# Minibinder mutations against a Stenotrophomonas BLUF domain-containing protein

A tryptophan on a β-strand marks the binding site of this BLUF domain-containing protein from Stenotrophomonas, with helices and loops supplying both hydrophobic and acidic residues around it. All structures and binding effects described here are computed, and none has been checked by experiment.

Target sequence: MPLHALVYCSQALPGLTLYQIDELAKDAAAHNLIAGVTGVLLTDGKKFLQYIEGPEEGVALAYSRITNATSHMSIVELGRSRGGPRRFPYWSMRWLPVEPEDLRIAEVSDWRGLPFREEVDMNQVPTGVERMTYLVDPYVGLGPIMGPGGSALF

Starting binder sequence: MSREERRKALSEALARVSRSKKGRKSRWFMRDLRSVIENKENLSEEEFEEQLEVVLYLLVILMALAGVPIPDETLSDQADDIVEIYEEEFQ

The predicted pose of the binder on its target:
Amino acid sequence: MPLHALVYCSQALPGLTLYQIDELAKDAAAHNLIAGVTGVLLTDGKKFLQYIEGPEEGVALAYSRITNATSHMSIVELGRSRGGPRRFPYWSMRWLPVEPEDLRIAEVSDWRGLPFREEVDMNQVPTGVERMTYLVDPYVGLGPIMGPGGSALF
Amino acid sequence: MSREERRKALSEALARVSRSKKGRKSRWFMRDLRSVIENKENLSEEEFEEQLEVVLYLLVILMALAGVPIPDETLSDQADDIVEIYEEEFQ
Repeated sequence: MPLHALVYCSQALPGLTLYQIDELAKDAAAHNLIAGVTGVLLTDGKKFLQYIEGPEEGVALAYSRITNATSHMSIVELGRSRGGPRRFPYWSMRWLPVEPEDLRIAEVSDWRGLPFREEVDMNQVPTGVERMTYLVDPYVGLGPIMGPGGSALF
Repeated sequence: MSREERRKALSEALARVSRSKKGRKSRWFMRDLRSVIENKENLSEEEFEEQLEVVLYLLVILMALAGVPIPDETLSDQADDIVEIYEEEFQ
């Protein structure tokens, strides 16, 4: 079954704490697990860049919760795919800290169609999906990191 | 790992992150750590430990990204130790 995927960016509610971000991710993880959705939430504390993937109905439910959430505003969908592989199978949801410059560069990258390129030429400009993959990869090697409510799919 | 070894690892990690000039993640961490500790009196013991664990989760990530990972067991039962270290080193 080909998977739906979606990526958006948004502005976090001012004053949102690490605890509140972690609670948001845990809540999303619980719902996503039931819906067969995996994803990652990148944040610098002020902005969100989130990727979700899974069955069409699961992604639709997750995005409905996202668009109705009061934890952020100015939501902009950057890209969507209706038939792709599972790209981030590691977590039903997990937040990852990133530097503001890395988030900005990923945000303004090309997300159209969420393409997957098996081989990336050094002369090609990375897509948004590829930049996100680069940002996520260091965390994949760390394995599950204990926290309140631990959300690892493994 | 003994409690003394865990406390020493934690103290060294906090010192490294507090000295870091690698951008906003270190300042974000220190801000939230300070906020949790300074609000301890307004939190139940359980609430304090829960909020502290999240902040320490960021510490583990920051240390791993710096190439000096701390053992997962370092964070066990650290509430009293982290308060003491913070008050001794950073107040």

The 91-residue binder meets the target through its second and third helices. Every mutation is in the binder, and each mutant is compared with the baseline, the best design up to that point.

## 1. Position 32

In this binder, aspartate 32 to asparagine is predicted to leave binding about the same. Both side chains rest against target Leu18 from helix 2, but the amide loses the aspartate's hydrogen bond to the Leu18 backbone. That bond appears dispensable here, and the baseline stays.

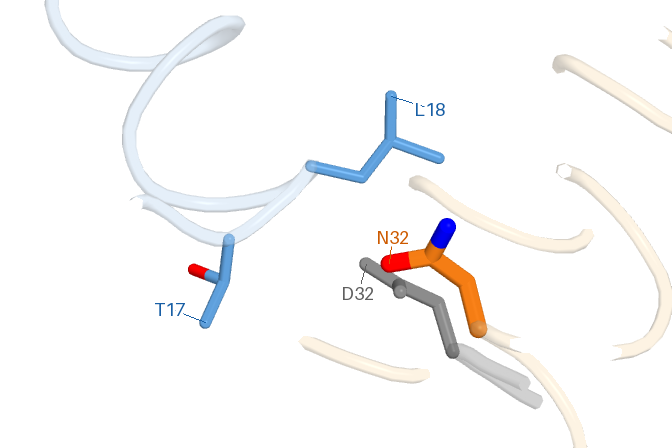
Aspartate 32 to asparagine beside Thr17 and Leu18, with the old side chain gray, the new one orange and target residues blue. Here and below, any dashes link polar atoms that lie close in one sampled model; only those that persist from model to model count as bonds in the text.

## 2. Positions 31, 50 and 65

Under arginine 31 to phenylalanine, glutamate 50 to tyrosine and leucine 65 to tryptophan, predicted affinity moves sharply downward. Originally, Arg31 and Glu50 graze target Leu16 and Tyr19, respectively, while Leu65 lies against target Tyr139. The mutant yields no reliable pose, so none of the aromatic replacements can be singled out. All are discarded.

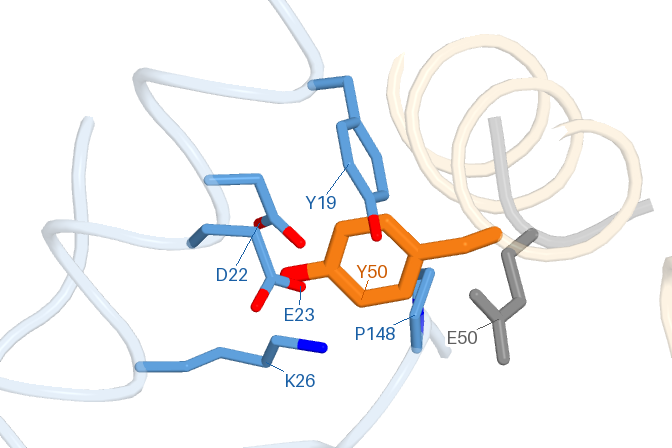
Glutamate 50 to tyrosine, overlaid on the baseline pose near target Tyr19, Asp22 and Glu23.

## 3. Position 32

The binder with aspartate 32 to valine is predicted to underperform the baseline by a wide margin and is dropped. No dependable binding arrangement emerges. Valine cannot hydrogen-bond to the backbone of target Leu18, but asparagine gives up that bond harmlessly, so valine's branched shape, a poor fit for helices, is a likelier cause.

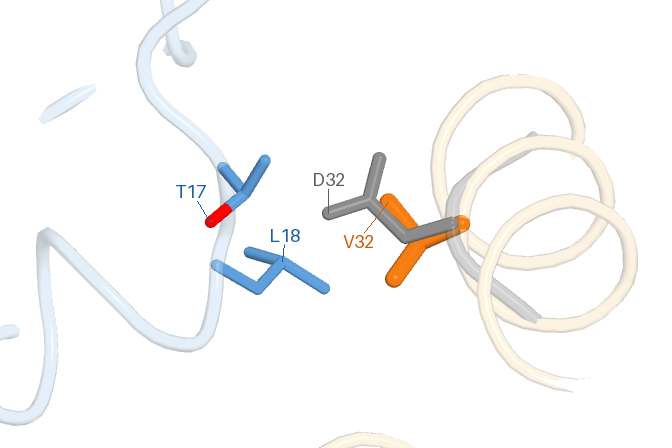
Aspartate 32 to valine, overlaid on the baseline pose beside target Thr17 and Leu18.

## 4. Position 58

Introducing leucine 58 to tyrosine raises the binder's predicted affinity for the target. On helix 3, the leucine touches target Leu18 and Pro97; the tyrosine instead lies against target Trp95 and hydrogen-bonds to it. A ring with a polar tip seems well suited to this spot. Binder Phe29 picks up the Leu18 and Pro97 contacts, and the mutant becomes the baseline.

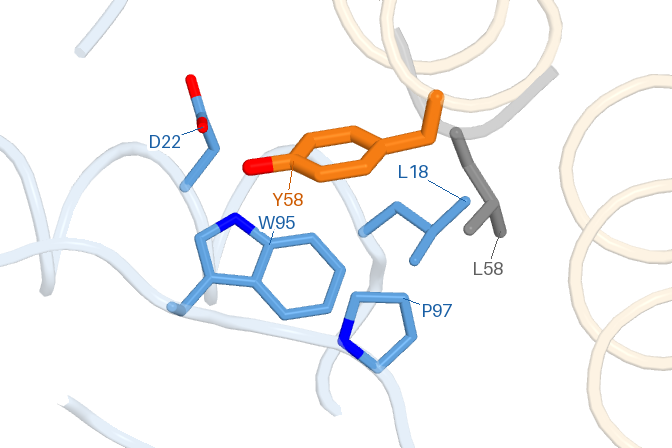
Leucine 58 to tyrosine among target Leu18, Asp22, Trp95 and Pro97.

## 5. Position 51

In this binder, glutamine 51 to tyrosine greatly reduces predicted binding. The glutamine sits on helix 3 against target Tyr19, whereas the mutant cannot be placed with confidence. A rigid ring may be too bulky there, and glutamine stays.

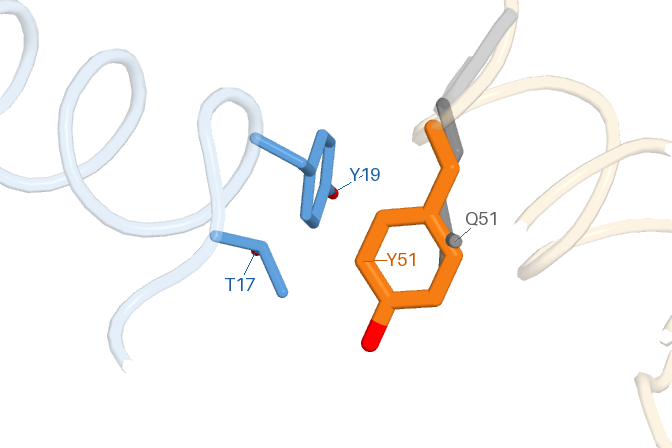
Glutamine 51 to tyrosine, overlaid on the baseline pose beside target Thr17 and Tyr19.

## 6. Positions 22, 29 and 64

Under lysine 22 to tyrosine, phenylalanine 29 to leucine and alanine 64 to histidine, computed affinity falls steeply. Position 22, in a loop, loses its faint contact with target Glu99. Leu29 keeps target Leu18 but not Pro97, while His64 gains firmer contact with target Leu142. Binder Arg24 also lets go of target Glu99 and Pro100, which may matter, but no single mutation can be blamed. The baseline stands.

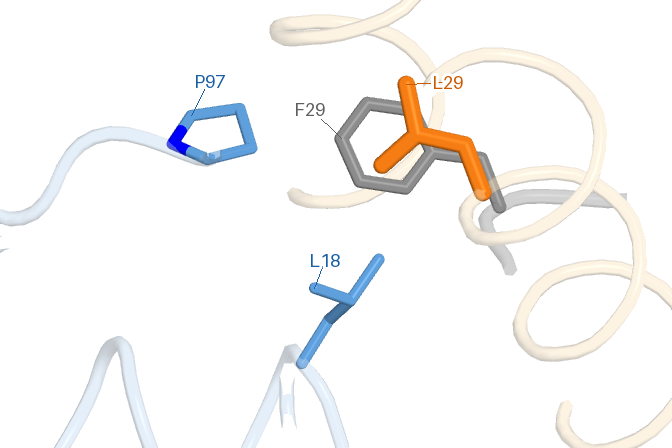
Phenylalanine 29 to leucine beside target Leu18 and Pro97.

## 7. Position 32

The binder with aspartate 32 to proline is expected to fall far short of the baseline and is set aside. Proline still touches target Leu18, but the hydrogen bond disappears and the binder shifts, pulling its Arg24 away from target Glu99 and Pro100. Lacking a backbone amide hydrogen, proline probably distorts helix 2.

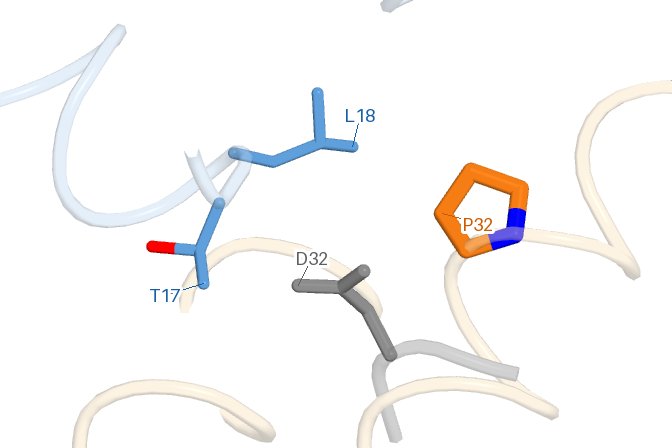
Aspartate 32 to proline beside target Thr17 and Leu18.

## 8. Position 55

Introducing valine 55 to arginine markedly lowers predicted affinity, so valine stays. From helix 3 it makes a hydrophobic contact with target Leu18, while the mutant finds no credible pose. A long, charged side chain plausibly fits this nonpolar spot poorly.

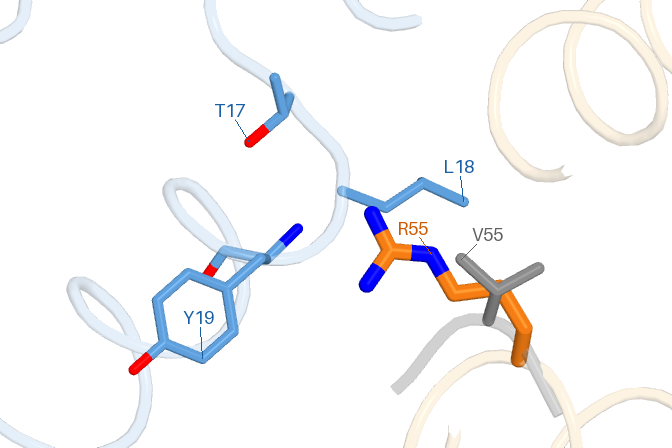
Valine 55 to arginine, overlaid on the baseline pose near target Thr17, Leu18 and Tyr19.

## 9. Position 24

In this binder, arginine 24 to histidine boosts predicted binding. Near the start of helix 2, both residues touch target Pro100 and form a backbone hydrogen bond with target Glu99. The compact histidine adds a hydrogen bond to the backbone of target Asp44, which may explain the gain. It is carried forward.

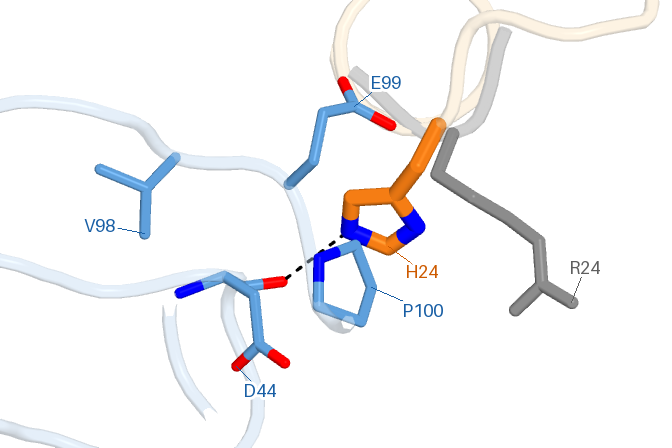
Arginine 24 to histidine among target Asp44, Glu99 and Pro100.

## 10. Position 58

Under tyrosine 58 to lysine, modelled affinity moves downward. In the baseline, the tyrosine lies against target Trp95 and hydrogen-bonds to both it and target Asp22. Lysine holds no lasting contact, and the binder adopts a different pose. A positive charge near Asp22 apparently cannot replace the ring and hydroxyl, so tyrosine stays.

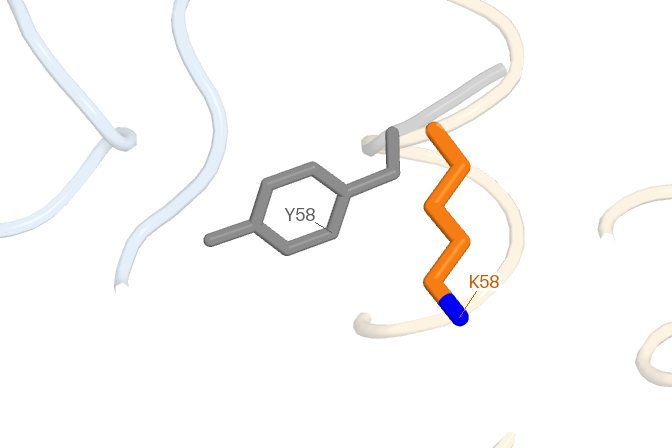
Tyrosine 58 to lysine, with the earlier binder overlaid on the new pose and no target residue near enough to draw.

## 11. Position 28

The binder with tryptophan 28 to leucine is predicted to underperform the baseline. From helix 2, the indole spans target Leu18, Ile21, Thr43, Asp44, Gly45, Trp95 and Pro97, whereas leucine reaches only Leu18. Binder Tyr58 also loses its bond to target Asp22. This patch seems to need a broad side chain, and tryptophan is kept.

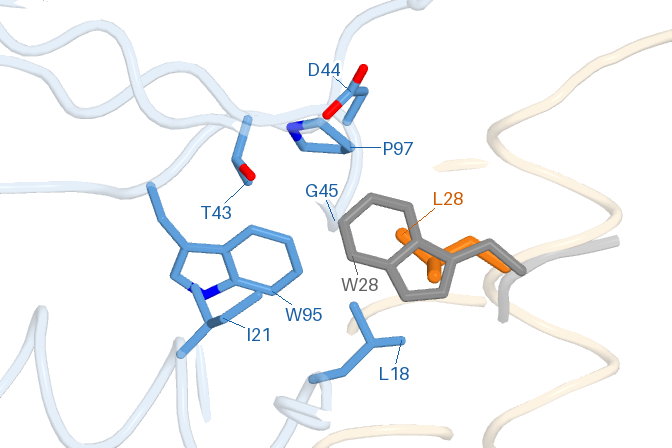
Tryptophan 28 to leucine among target Leu18, Ile21, Asp44, Trp95 and Pro97.

## 12. Position 32

Introducing aspartate 32 to glutamate raises predicted affinity, giving a new baseline. Both acids touch target Thr17 and Leu18 and hydrogen-bond to the Leu18 backbone, so their direct contacts do not explain the gain. Glutamate favors helices more than aspartate, asparagine, valine or proline, which may help. Elsewhere, binder Tyr57 gains a hydrogen bond to the backbone of target Ile145, while binder Trp28 loses touch with target Ile21 and Trp95.

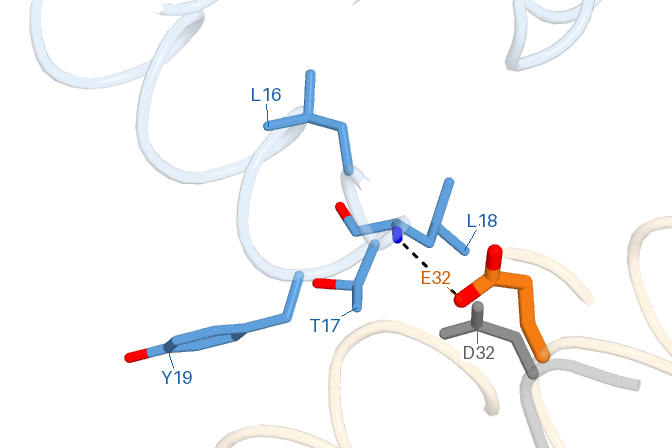
Aspartate 32 to glutamate beside target Thr17 and Leu18.

## 13. Position 51

In this binder, glutamine 51 to arginine reduces predicted binding and is not kept. Both residues rest on target Tyr19, leaving the loss unexplained by contacts. Together with the tyrosine mutant, this suggests that larger side chains fit poorly here.

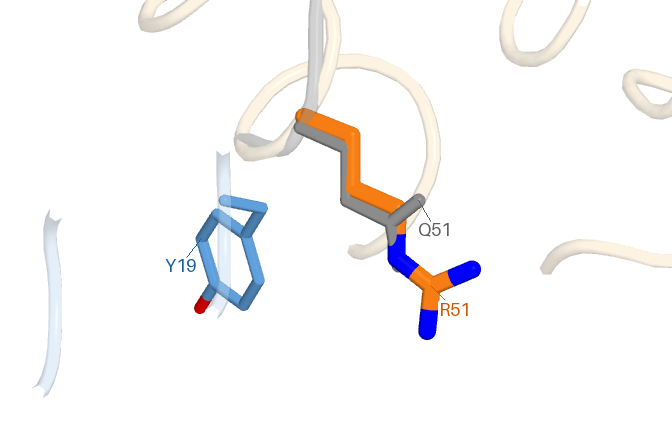
Glutamine 51 to arginine beside target Tyr19.

## 14. Position 69

Under proline 69 to asparagine, computed affinity declines, and proline stays. Neither residue holds a stable contact with the target from this loop. The effect is presumably indirect, perhaps through greater flexibility: binder Trp28 trades target Leu18 for Trp95, and binder Tyr58 loses target Pro97.

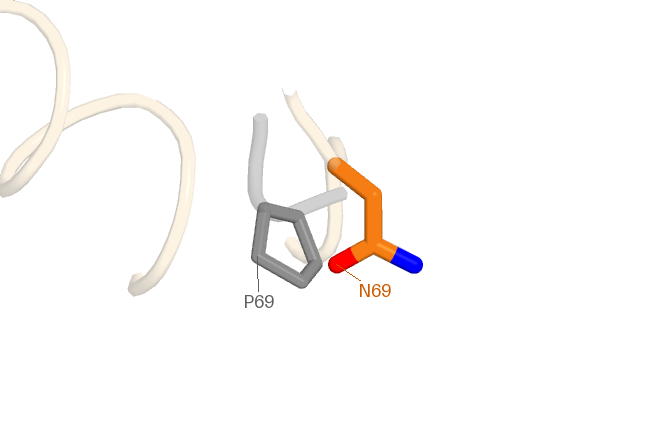
Proline 69 to asparagine, with no target residue near enough to draw.

## 15. Position 61

The binder with isoleucine 61 to tryptophan is predicted to trail the baseline badly and is discarded. On helix 3, isoleucine touches target Tyr139 and Met146, while tryptophan reaches Arg94, Leu96, Tyr139, Leu142 and Ile145. Despite this wider reach, its bulk may unsettle the neighbors, since binder Tyr58 loses target Pro97 and binder Ala64 loses target Leu142.

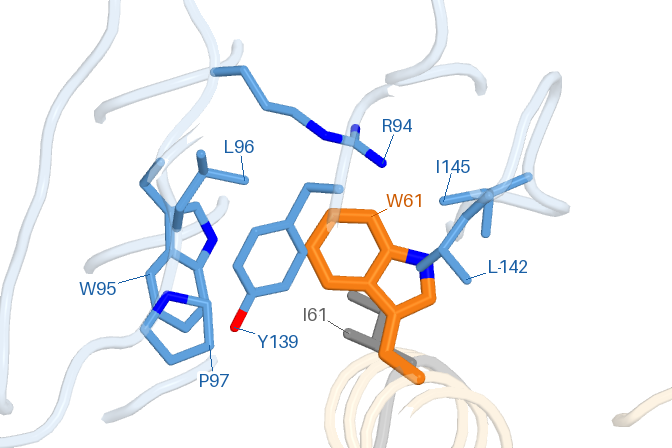
Isoleucine 61 to tryptophan among target Arg94, Leu96, Tyr139, Leu142 and Ile145.

## 16. Positions 25, 50 and 65

Introducing lysine 25 to glutamine, glutamate 50 to methionine and leucine 65 to glutamate lowers predicted affinity. Gln25 keeps the lysine's contacts and adds a hydrogen bond to target Glu99, and Met50 stays on target Tyr19. Where Leu65 covers target Pro138, Tyr139 and Leu142, Glu65 only brushes Tyr139, and the pose shifts. Placing a charge on that hydrophobic patch is a plausible cause, though it is not tested alone. The baseline remains.

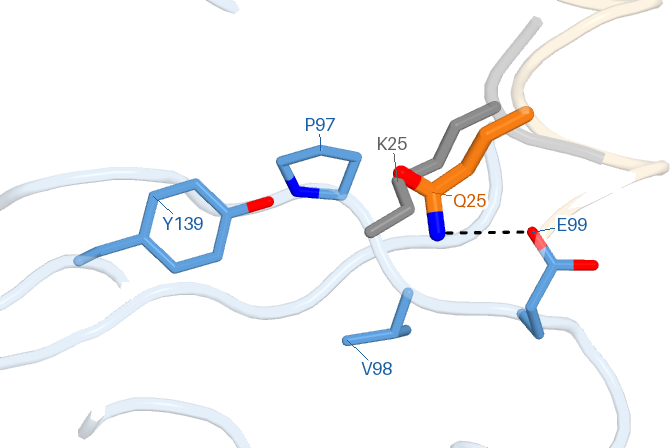
Lysine 25 to glutamine near target Pro97, Val98 and Glu99.

## 17. Positions 22, 25 and 29

In this binder, lysine 22 to arginine, lysine 25 to alanine and phenylalanine 29 to isoleucine together boost predicted binding. Positions 22 and 29 have no persistent contacts in the baseline; Arg22 now grazes target Glu99, Pro138 and Tyr139, and Ile29 meets target Leu18. Ala25 gives up the lysine's packing against target Pro97, Val98 and Glu99 but keeps the backbone bond to Glu99.

Binder Trp28 regains target Ile21 and Trp95, which may offset His24 losing its bond to target Asp44 and binder Glu50 nearing the like-charged target Glu23. Credit cannot be divided among the mutations, and all are carried forward.

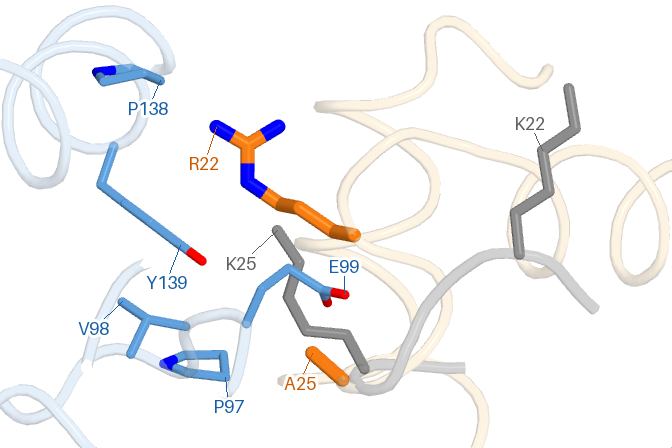
Lysine 25 to alanine and lysine 22 to arginine near target Pro97, Glu99, Pro138 and Tyr139.

## 18. Positions 23, 61 and 65

Under glycine 23 to serine, isoleucine 61 to leucine and leucine 65 to alanine, modelled affinity moves downward. On helix 2, Ser23 loses the glycine's backbone hydrogen bond to target Glu99. Leu61 keeps target Tyr139 and adds Arg94 and Leu142, while the smaller Ala65 no longer reaches Leu142. Either lost contact could contribute, and the baseline is unchanged.

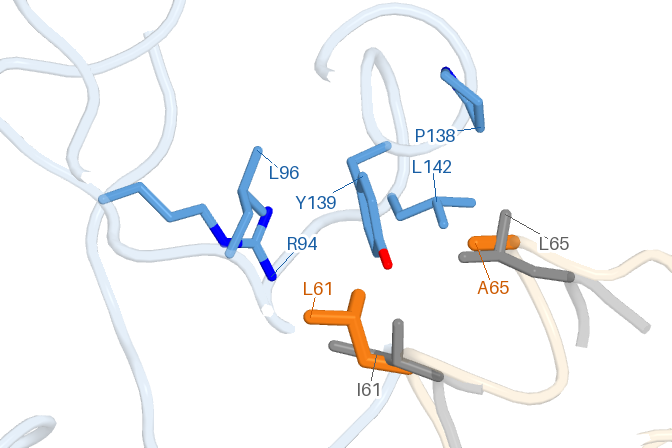
Isoleucine 61 to leucine and leucine 65 to alanine near target Arg94, Pro138, Tyr139 and Leu142.

## The resulting design

Mutant 17 is the best overall, with a confidently modelled interface and predicted binding far better than that of the starting design. It carries Arg22, His24, Ala25, Ile29, Tyr58 and Glu32.

Final binder sequence: MSREERRKALSEALARVSRSKRGHASRWIMRELRSVIENKENLSEEEFEEQLEVVLYYLVILMALAGVPIPDETLSDQADDIVEIYEEEFQ

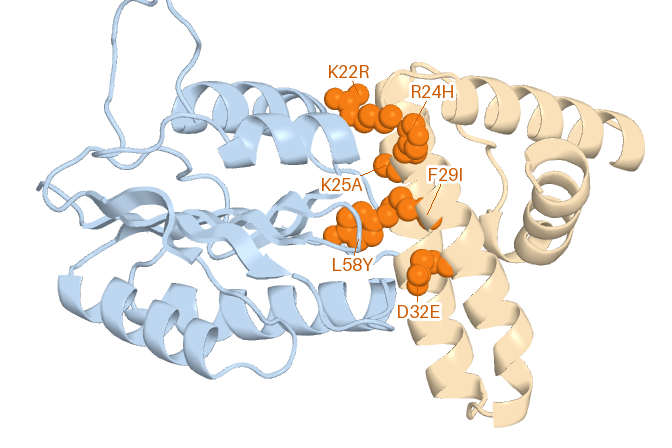
The final complex, with the target pale blue, the binder pale orange and side chains that differ from the start as orange spheres.

## What the predictions favor

The predictions favor an aromatic core: binder Trp28 spread between target Leu18, Trp95 and Pro97, and binder Tyr58 hydrogen-bonded to target Asp22 and Trp95. Along helix 2, they favor backbone bonds from positions 23 to 25 to target Glu99, histidine at 24 against target Pro100, and glutamate at 32 bonding to the backbone of target Leu18. Along helix 3, they favor glutamine at 51 on target Tyr19, a small hydrophobic residue at 55, and mid-sized aliphatic residues at 61 and 65 on the target's Tyr139 patch, although 65 is only ever changed alongside other positions.

They argue against valine or proline at 32, larger residues at 51, arginine at 55, tryptophan at 61, and replacing Trp28 with leucine, Tyr58 with lysine or the loop's Pro69 with asparagine. On this target, extra contacts alone do not ensure better predicted binding.